Researcher: The target is an HNH endonuclease from Gammaproteobacteria: MKIDNPVTYTKGELELVDNFIKRDKKNGTDWGDDEFKDIKLSIKNHYKVEQNYVCPYCAITYPVGHGMAWDIEHIVPKDKKVQFMFEPENLCVACKDCNGAKSSKEVLVNPDRRRFPNSSQDYKIIHPHFDFYHEHINAISPGDFYRPLSEKGEFTIVTCRLLRFYGVVKREQPEQDINDLAKALIDADGVARKILEDELVKRIVNKRNMD

The starting minibinder is: MTKAEALIRISNGIKTFKLMQKVMRENPPGSDPYGISFRTAAGVLDITYQRVENSKVLTDDEKAELLAELDDLNYQLILRLKARLKALDEMAAQ

Co-folded model of the target and the binder:
Amino acid sequence: MKIDNPVTYTKGELELVDNFIKRDKKNGTDWGDDEFKDIKLSIKNHYKVEQNYVCPYCAITYPVGHGMAWDIEHIVPKDKKVQFMFEPENLCVACKDCNGAKSSKEVLVNPDRRRFPNSSQDYKIIHPHFDFYHEHINAISPGDFYRPLSEKGEFTIVTCRLLRFYGVVKREQPEQDINDLAKALIDADGVARKILEDELVKRIVNKRNMD
Amino acid sequence: MTKAEALIRISNGIKTFKLMQKVMRENPPGSDPYGISFRTAAGVLDITYQRVENSKVLTDDEKAELLAELDDLNYQLILRLKARLKALDEMAAQ
Repeated sequence: MKIDNPVTYTKGELELVDNFIKRDKKNGTDWGDDEFKDIKLSIKNHYKVEQNYVCPYCAITYPVGHGMAWDIEHIVPKDKKVQFMFEPENLCVACKDCNGAKSSKEVLVNPDRRRFPNSSQDYKIIHPHFDFYHEHINAISPGDFYRPLSEKGEFTIVTCRLLRFYGVVKREQPEQDINDLAKALIDADGVARKILEDELVKRIVNKRNMD
Repeated sequence: MTKAEALIRISNGIKTFKLMQKVMRENPPGSDPYGISFRTAAGVLDITYQRVENSKVLTDDEKAELLAELDDLNYQLILRLKARLKALDEMAAQ
């Protein structure tokens, strides 16, 4: 899984991008300006199709009818490097959860880069355009099983919080009582907390003995 | 919710995660690298992340500091996962 075809801007889109780059003052919040509405839709539609509706970080396929699942992802965050905001190889789509978890975290090996870095080794995170995903994460069952294969894989799992899927309680799972105790424990103080700690440990130890 | 109350809930999440690390350390895994103690630790960590991010009383700098601490705990959990996967690969080769 790797993006082969970055977005290609039309003549009108190139003029819009060139005008943005020439601005004396610009920042990441300019992304929200109404003038970019049409180019953003074009970028989003291109990468949804180019990625076969697969998030480049969690590797989950989101169905075409799954409405607000997608954000345009700036691989180098726009709040870190506004000059890369419209760089085709800095753009993809990611699911809302991965985009939110990644946030504005530093992804460059050298954060002082002035020009857009176009090599795999310039990035700490799996780069959707420059890396083959499966060299860094084995995601045989996306959402259920992520095996890190490299330091990039480890960084991506932490940065996008891919272990969040292991704590999600499915209705059919026998661990609902343990998950409920853990949630209660987070809100508990004093004697109540100690009682809940002892009960949680007891149930976990008992279940492990039956594994 | 006050800032003090928010910090207590976040601290409780971190304490609960560390309790799960102790349980995992004292009770070696069975055959499942993603067993209940690991998944409970991951779930507690996820809830704690959300409480930091969704807080309306913490400043951006306070959130960043706490998120960095949680990222370190997440890395510790990944290191444990790697060790468990390696152990299971070695058992399967016997």

Modeller: All structures and binding changes here are computed rather than measured, reflecting how a structure prediction model rates each variant's interface.

Researcher: What does A42D do in the binder's second helix?

Modeller: It is predicted to weaken binding sharply. A42 rests against target Y166, and the variant has no reliable bound arrangement. A larger, charged side chain probably suits that aromatic surface poorly.

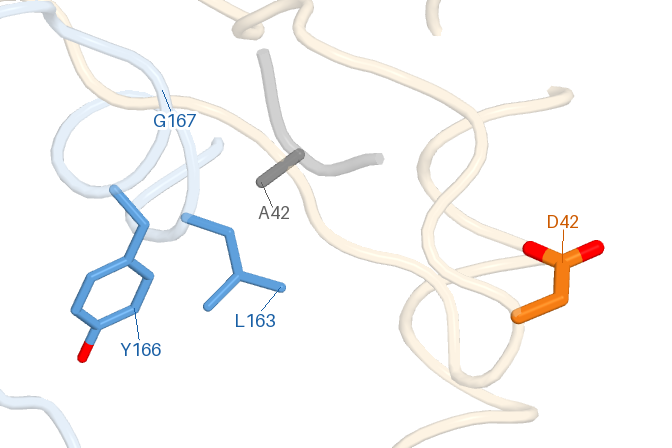
A42D overlaid on the earlier pose, with the old side chain gray, the new one orange, and target L163, Y166 and G167 blue. In every panel, a dashed line is a polar contact in that particular model; the description keeps to bonds found in a majority of the models.

Researcher: And A42H/N74I?

Modeller: Predicted binding again weakens greatly. In the starting design, A42 meets target Y166 and N74, on the third helix, meets target V158. The variant cannot be placed with confidence. Histidine may crowd the alanine's site, but either edit could be responsible.

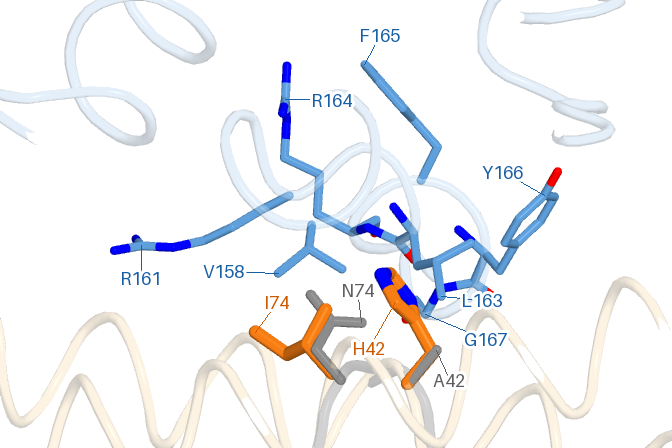
A42H/N74I overlaid on the earlier pose, near target V158, L163 and Y166.

Researcher: How about R39K, on the second helix?

Modeller: Binding is predicted to stay about the same. Lysine keeps arginine's packing against target Y166 but loses its salt bridge to target E175, suggesting that this bridge contributes little.

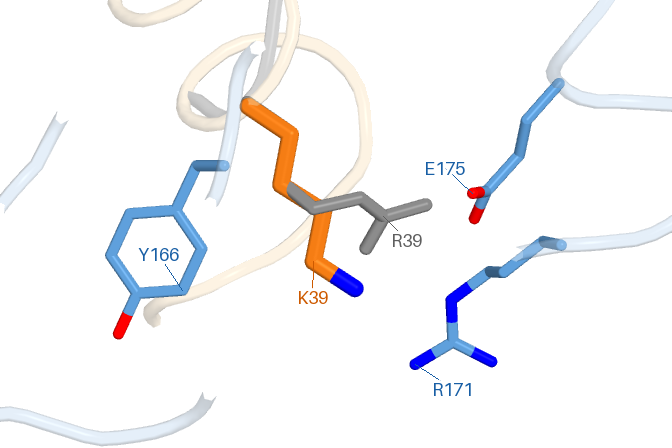
R39K beside target Y166, R171 and E175.

Researcher: What happens with N27E, in the loop after the first helix?

Modeller: There is no real change in predicted binding. Asparagine only grazes target V205, whereas glutamate reaches target R208 and forms a salt bridge. The attraction may be offset by the cost of shedding water from both charges.

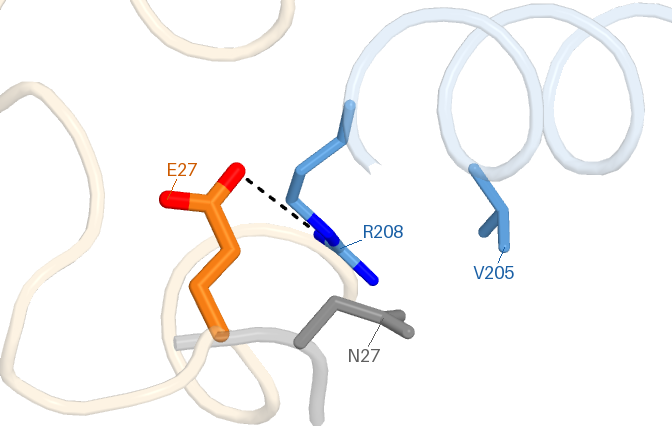
N27E near target V205 and R208.

Researcher: What about T16W/P28Y?

Modeller: Modelled binding holds level. On the first helix, W16 keeps threonine's contact with target L185 and trades a hydrogen bond to target R193 for packing against E197 and L200. In the loop, where proline had no stable contact, Y28 hydrogen-bonds to the target backbone at I204 and R208. Binder N12 loses its hold on target I186, however, so gains and losses may cancel.

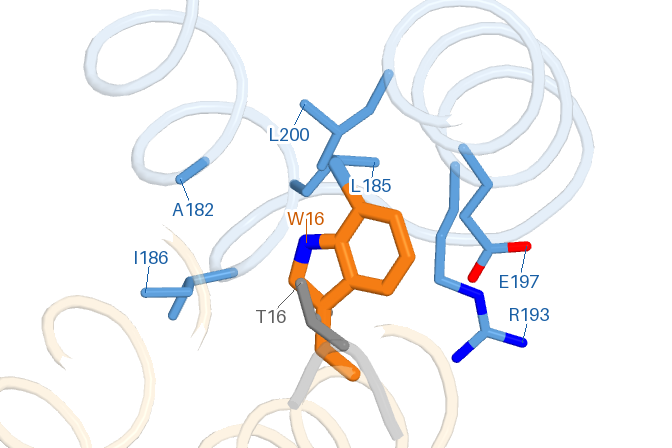
T16W among target L185, R193, E197 and L200.

Researcher: How does L19Q/N74R fare?

Modeller: The pair is predicted to weaken binding severely, leaving no dependable model of the complex. Glutamine makes the first helix more polar where L19 lay against target E197 and V201. Arginine puts a long, positive side chain where N74 met target V158, near target R161. Lost hydrophobic packing, crowding and repulsion are all plausible.

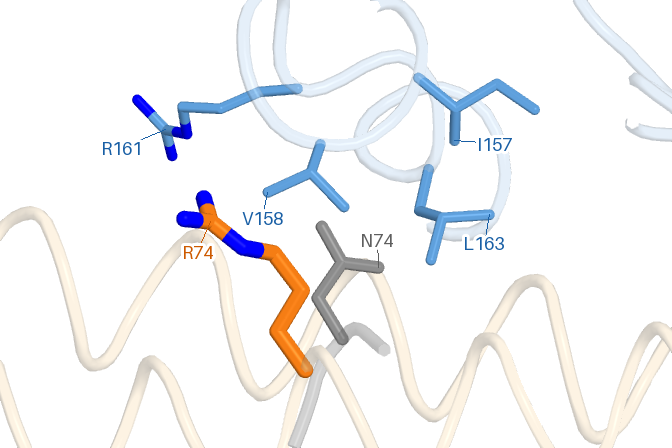
N74R near target I157, V158, R161 and L163.

Researcher: And F38Y/D71A?

Modeller: Much weaker binding is predicted, and the binder's placement is uncertain. F38, on the second helix, sits against target L163 and Y166, where an added hydroxyl may fit badly. Alanine on the third helix cannot make D71's salt bridge to target K105. The two effects cannot be separated. The starting design remains the current lead.

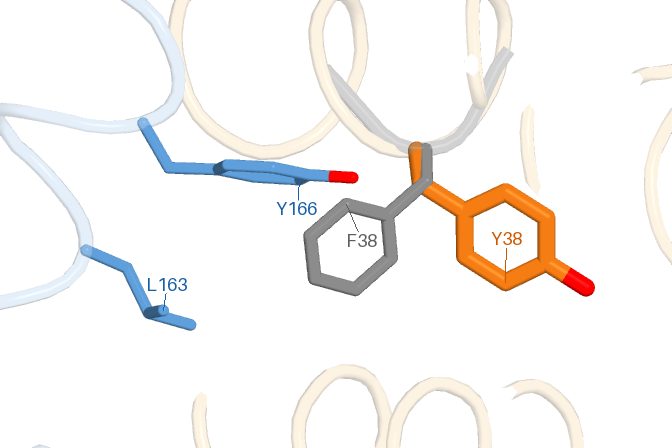
F38Y beside target L163 and Y166.

Researcher: What comes of I8R/N27D?

Modeller: This is predicted to strengthen binding and becomes the current lead. On the first helix, I8 hardly reached target D189, while R8 forms a salt bridge with it. D27 replaces a glancing contact with target V205 by a bridge to R208. Both charges complement the target. Neither edit is isolated, though N27E made a similar bridge without benefit, which hints that R8 matters more.

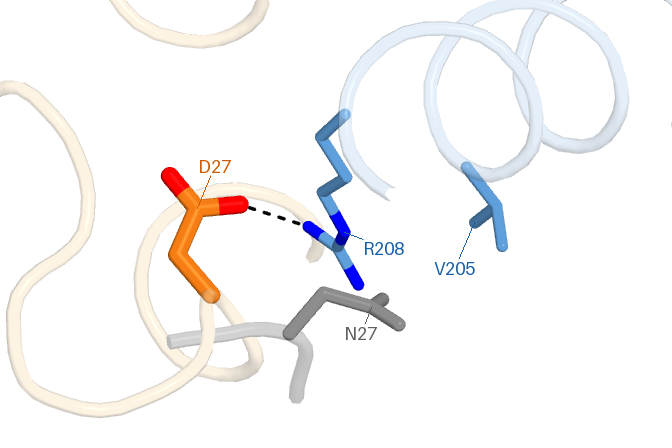
N27D near target V205 and R208.

Researcher: With those edits carried forward, what does F38G do?

Modeller: It is predicted to weaken binding. Glycine gives up the ring's packing against target L163 and Y166, and binder T40 loses contact with target I204. That hydrophobic patch seems to need covering, and glycine may also loosen the helix.

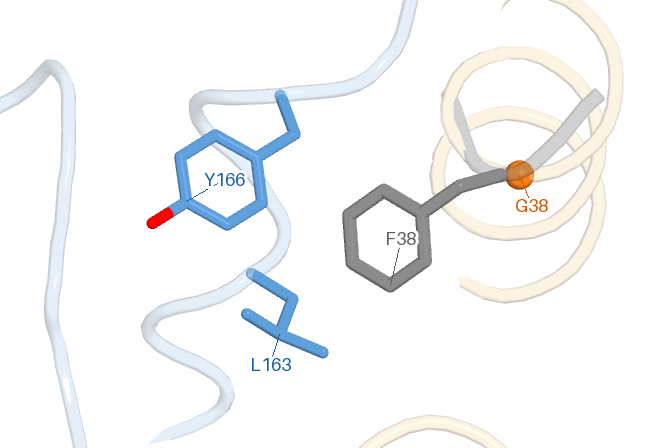
F38G beside target L163 and Y166.

Researcher: And I36E, on the same helix?

Modeller: Expected binding is essentially unchanged. Glutamate retains isoleucine's contacts with target E175, I178 and I204, touches K207 and forms a salt bridge with R171. Meanwhile, binder R39 loses its bridge to target E175 and binder T40 loses packing, which may balance the gains.

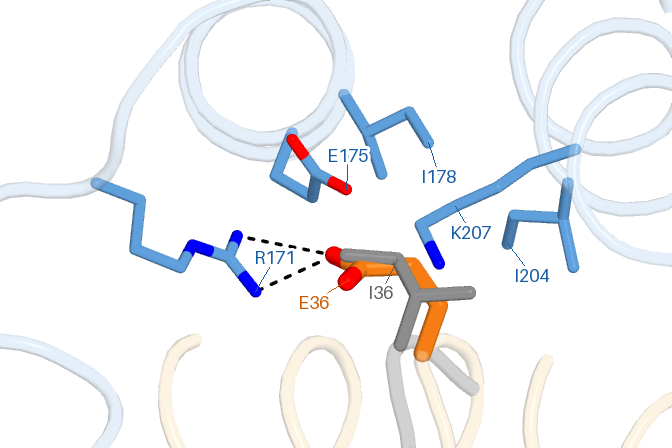
I36E among target R171, E175, I178, I204 and K207.

Researcher: What about the neighbouring S37A?

Modeller: It is predicted to strengthen binding greatly, so it joins I8R/N27D in the current lead. Both serine and alanine merely brush target I204, so direct contact does not explain the gain. Alanine favors helices and may settle the binder's fold. Elsewhere, binder R8, R9 and N12 gain contacts with target D187, I186 and R193, respectively, while binder Y34 and T40 lose some.

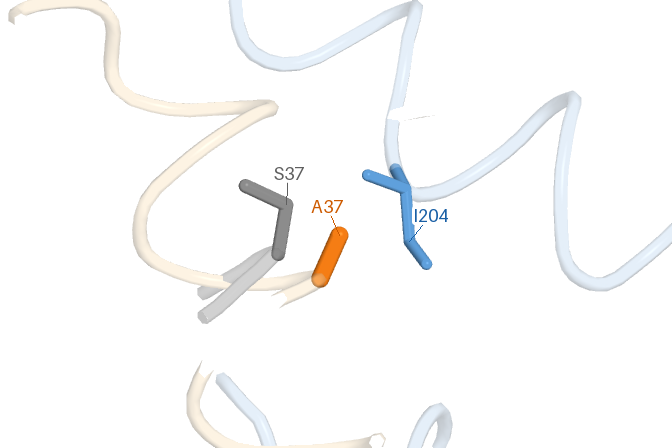
S37A beside target I204.

Researcher: How does N74F/L85I do, on the third helix?

Modeller: Binding is predicted to weaken substantially. Phenylalanine lies against target I157, V158 and L163, but sacrifices the hydrogen bond that N74 makes to the V158 backbone in the current lead. Binder I78 also loses target I157. I85 keeps leucine's contacts with target F145 and R147, so position 74 is the likelier cause, though unproven. Extra hydrophobic contact may not repay the loss of a backbone group's polar partner.

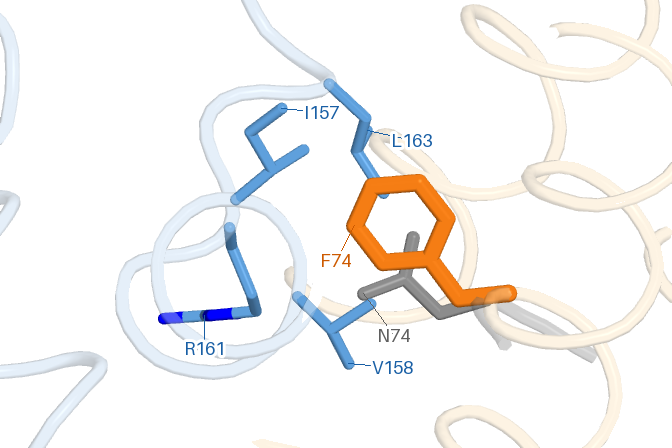
N74F among target I157, V158, R161 and L163.

Researcher: And I78F, one turn along from position 74?

Modeller: The prediction is stronger binding, and the edit enters the current lead. Phenylalanine keeps isoleucine's contacts with target E154, I157 and V158, and reaches P148 in place of L163. Binder Y75 also gains packing against target V158. The broader ring probably covers this surface more fully.

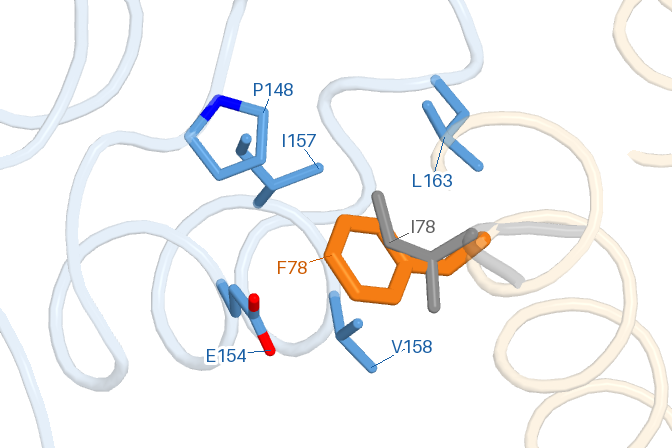
I78F among target P148, E154, I157, V158 and L163.

Researcher: What does L85D change?

Modeller: Predicted binding stays much as it was. Aspartate lies against target R147, as leucine did, and adds a salt bridge to it. This site appears to accept either a hydrophobic or an acidic side chain. The current lead keeps leucine.

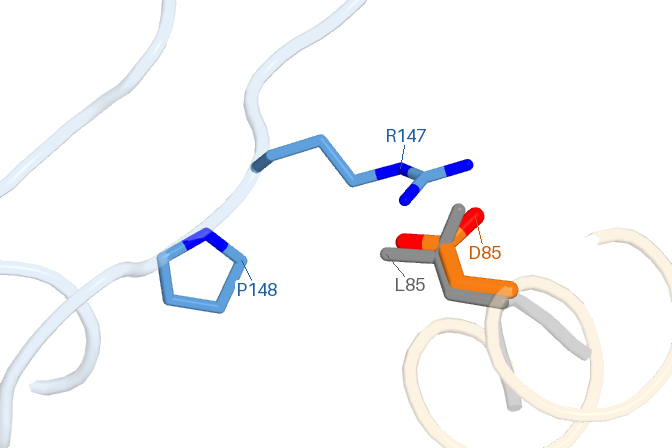
L85D beside target R147 and P148.

Researcher: And D27N/P33E?

Modeller: The pair makes no appreciable difference to modelled binding. N27 loses the loop's salt bridge to target R208. At the start of the second helix, E33 keeps proline's contacts with target I204 and V205 but also lets go of R208. Engaging that arginine therefore looks optional.

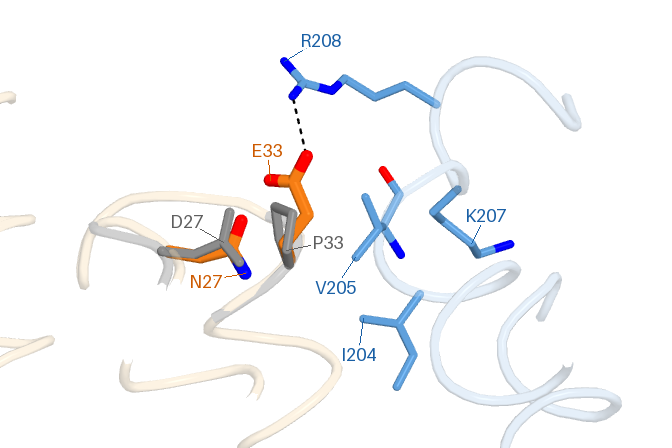
D27N/P33E near target I204, V205, K207 and R208.

Researcher: Which design ranks best overall?

Modeller: The one carrying I8R/N27D/S37A/I78F, which has a confidently modelled interface and is predicted to bind far more strongly than the start.

Its sequence is: MTKAEALRRISNGIKTFKLMQKVMREDPPGSDPYGIAFRTAAGVLDITYQRVENSKVLTDDEKAELLAELDDLNYQLFLRLKARLKALDEMAAQ

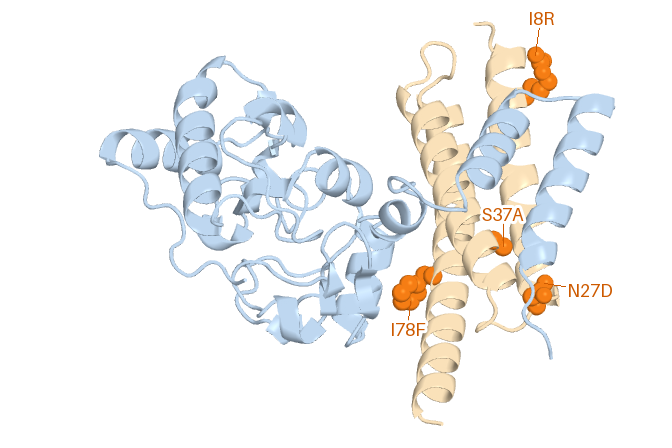
The final complex, with the target pale blue, the binder pale orange and the I8R/N27D/S37A/I78F side chains as orange spheres.

Researcher: So what does this target want from a binder?

Modeller: The predictions favor hydrophobic packing bordered by complementary charges. On the binder's first helix, L19, M20 and V23 cover the target's L200, V201 and I204 patch, while arginines at 8 and 9 pair with target D189 and D187, and N12 hydrogen-bonds to the target backbone. The second helix does best with alanine at 37, phenylalanine at 38 against target L163 and Y166, and a small alanine at 42. The third favors phenylalanine at 78, reaching target P148, and probably a compact hydrogen-bonding asparagine at 74.

They argue against aspartate at 42 and against stripping the ring from 38. Replacing N74 looks risky, as does altering L19 or D71, although that evidence comes only from paired edits. Binder positions 27, 36, 39 and 85 are more tolerant, and an extra salt bridge at such sites does not by itself promise stronger predicted binding.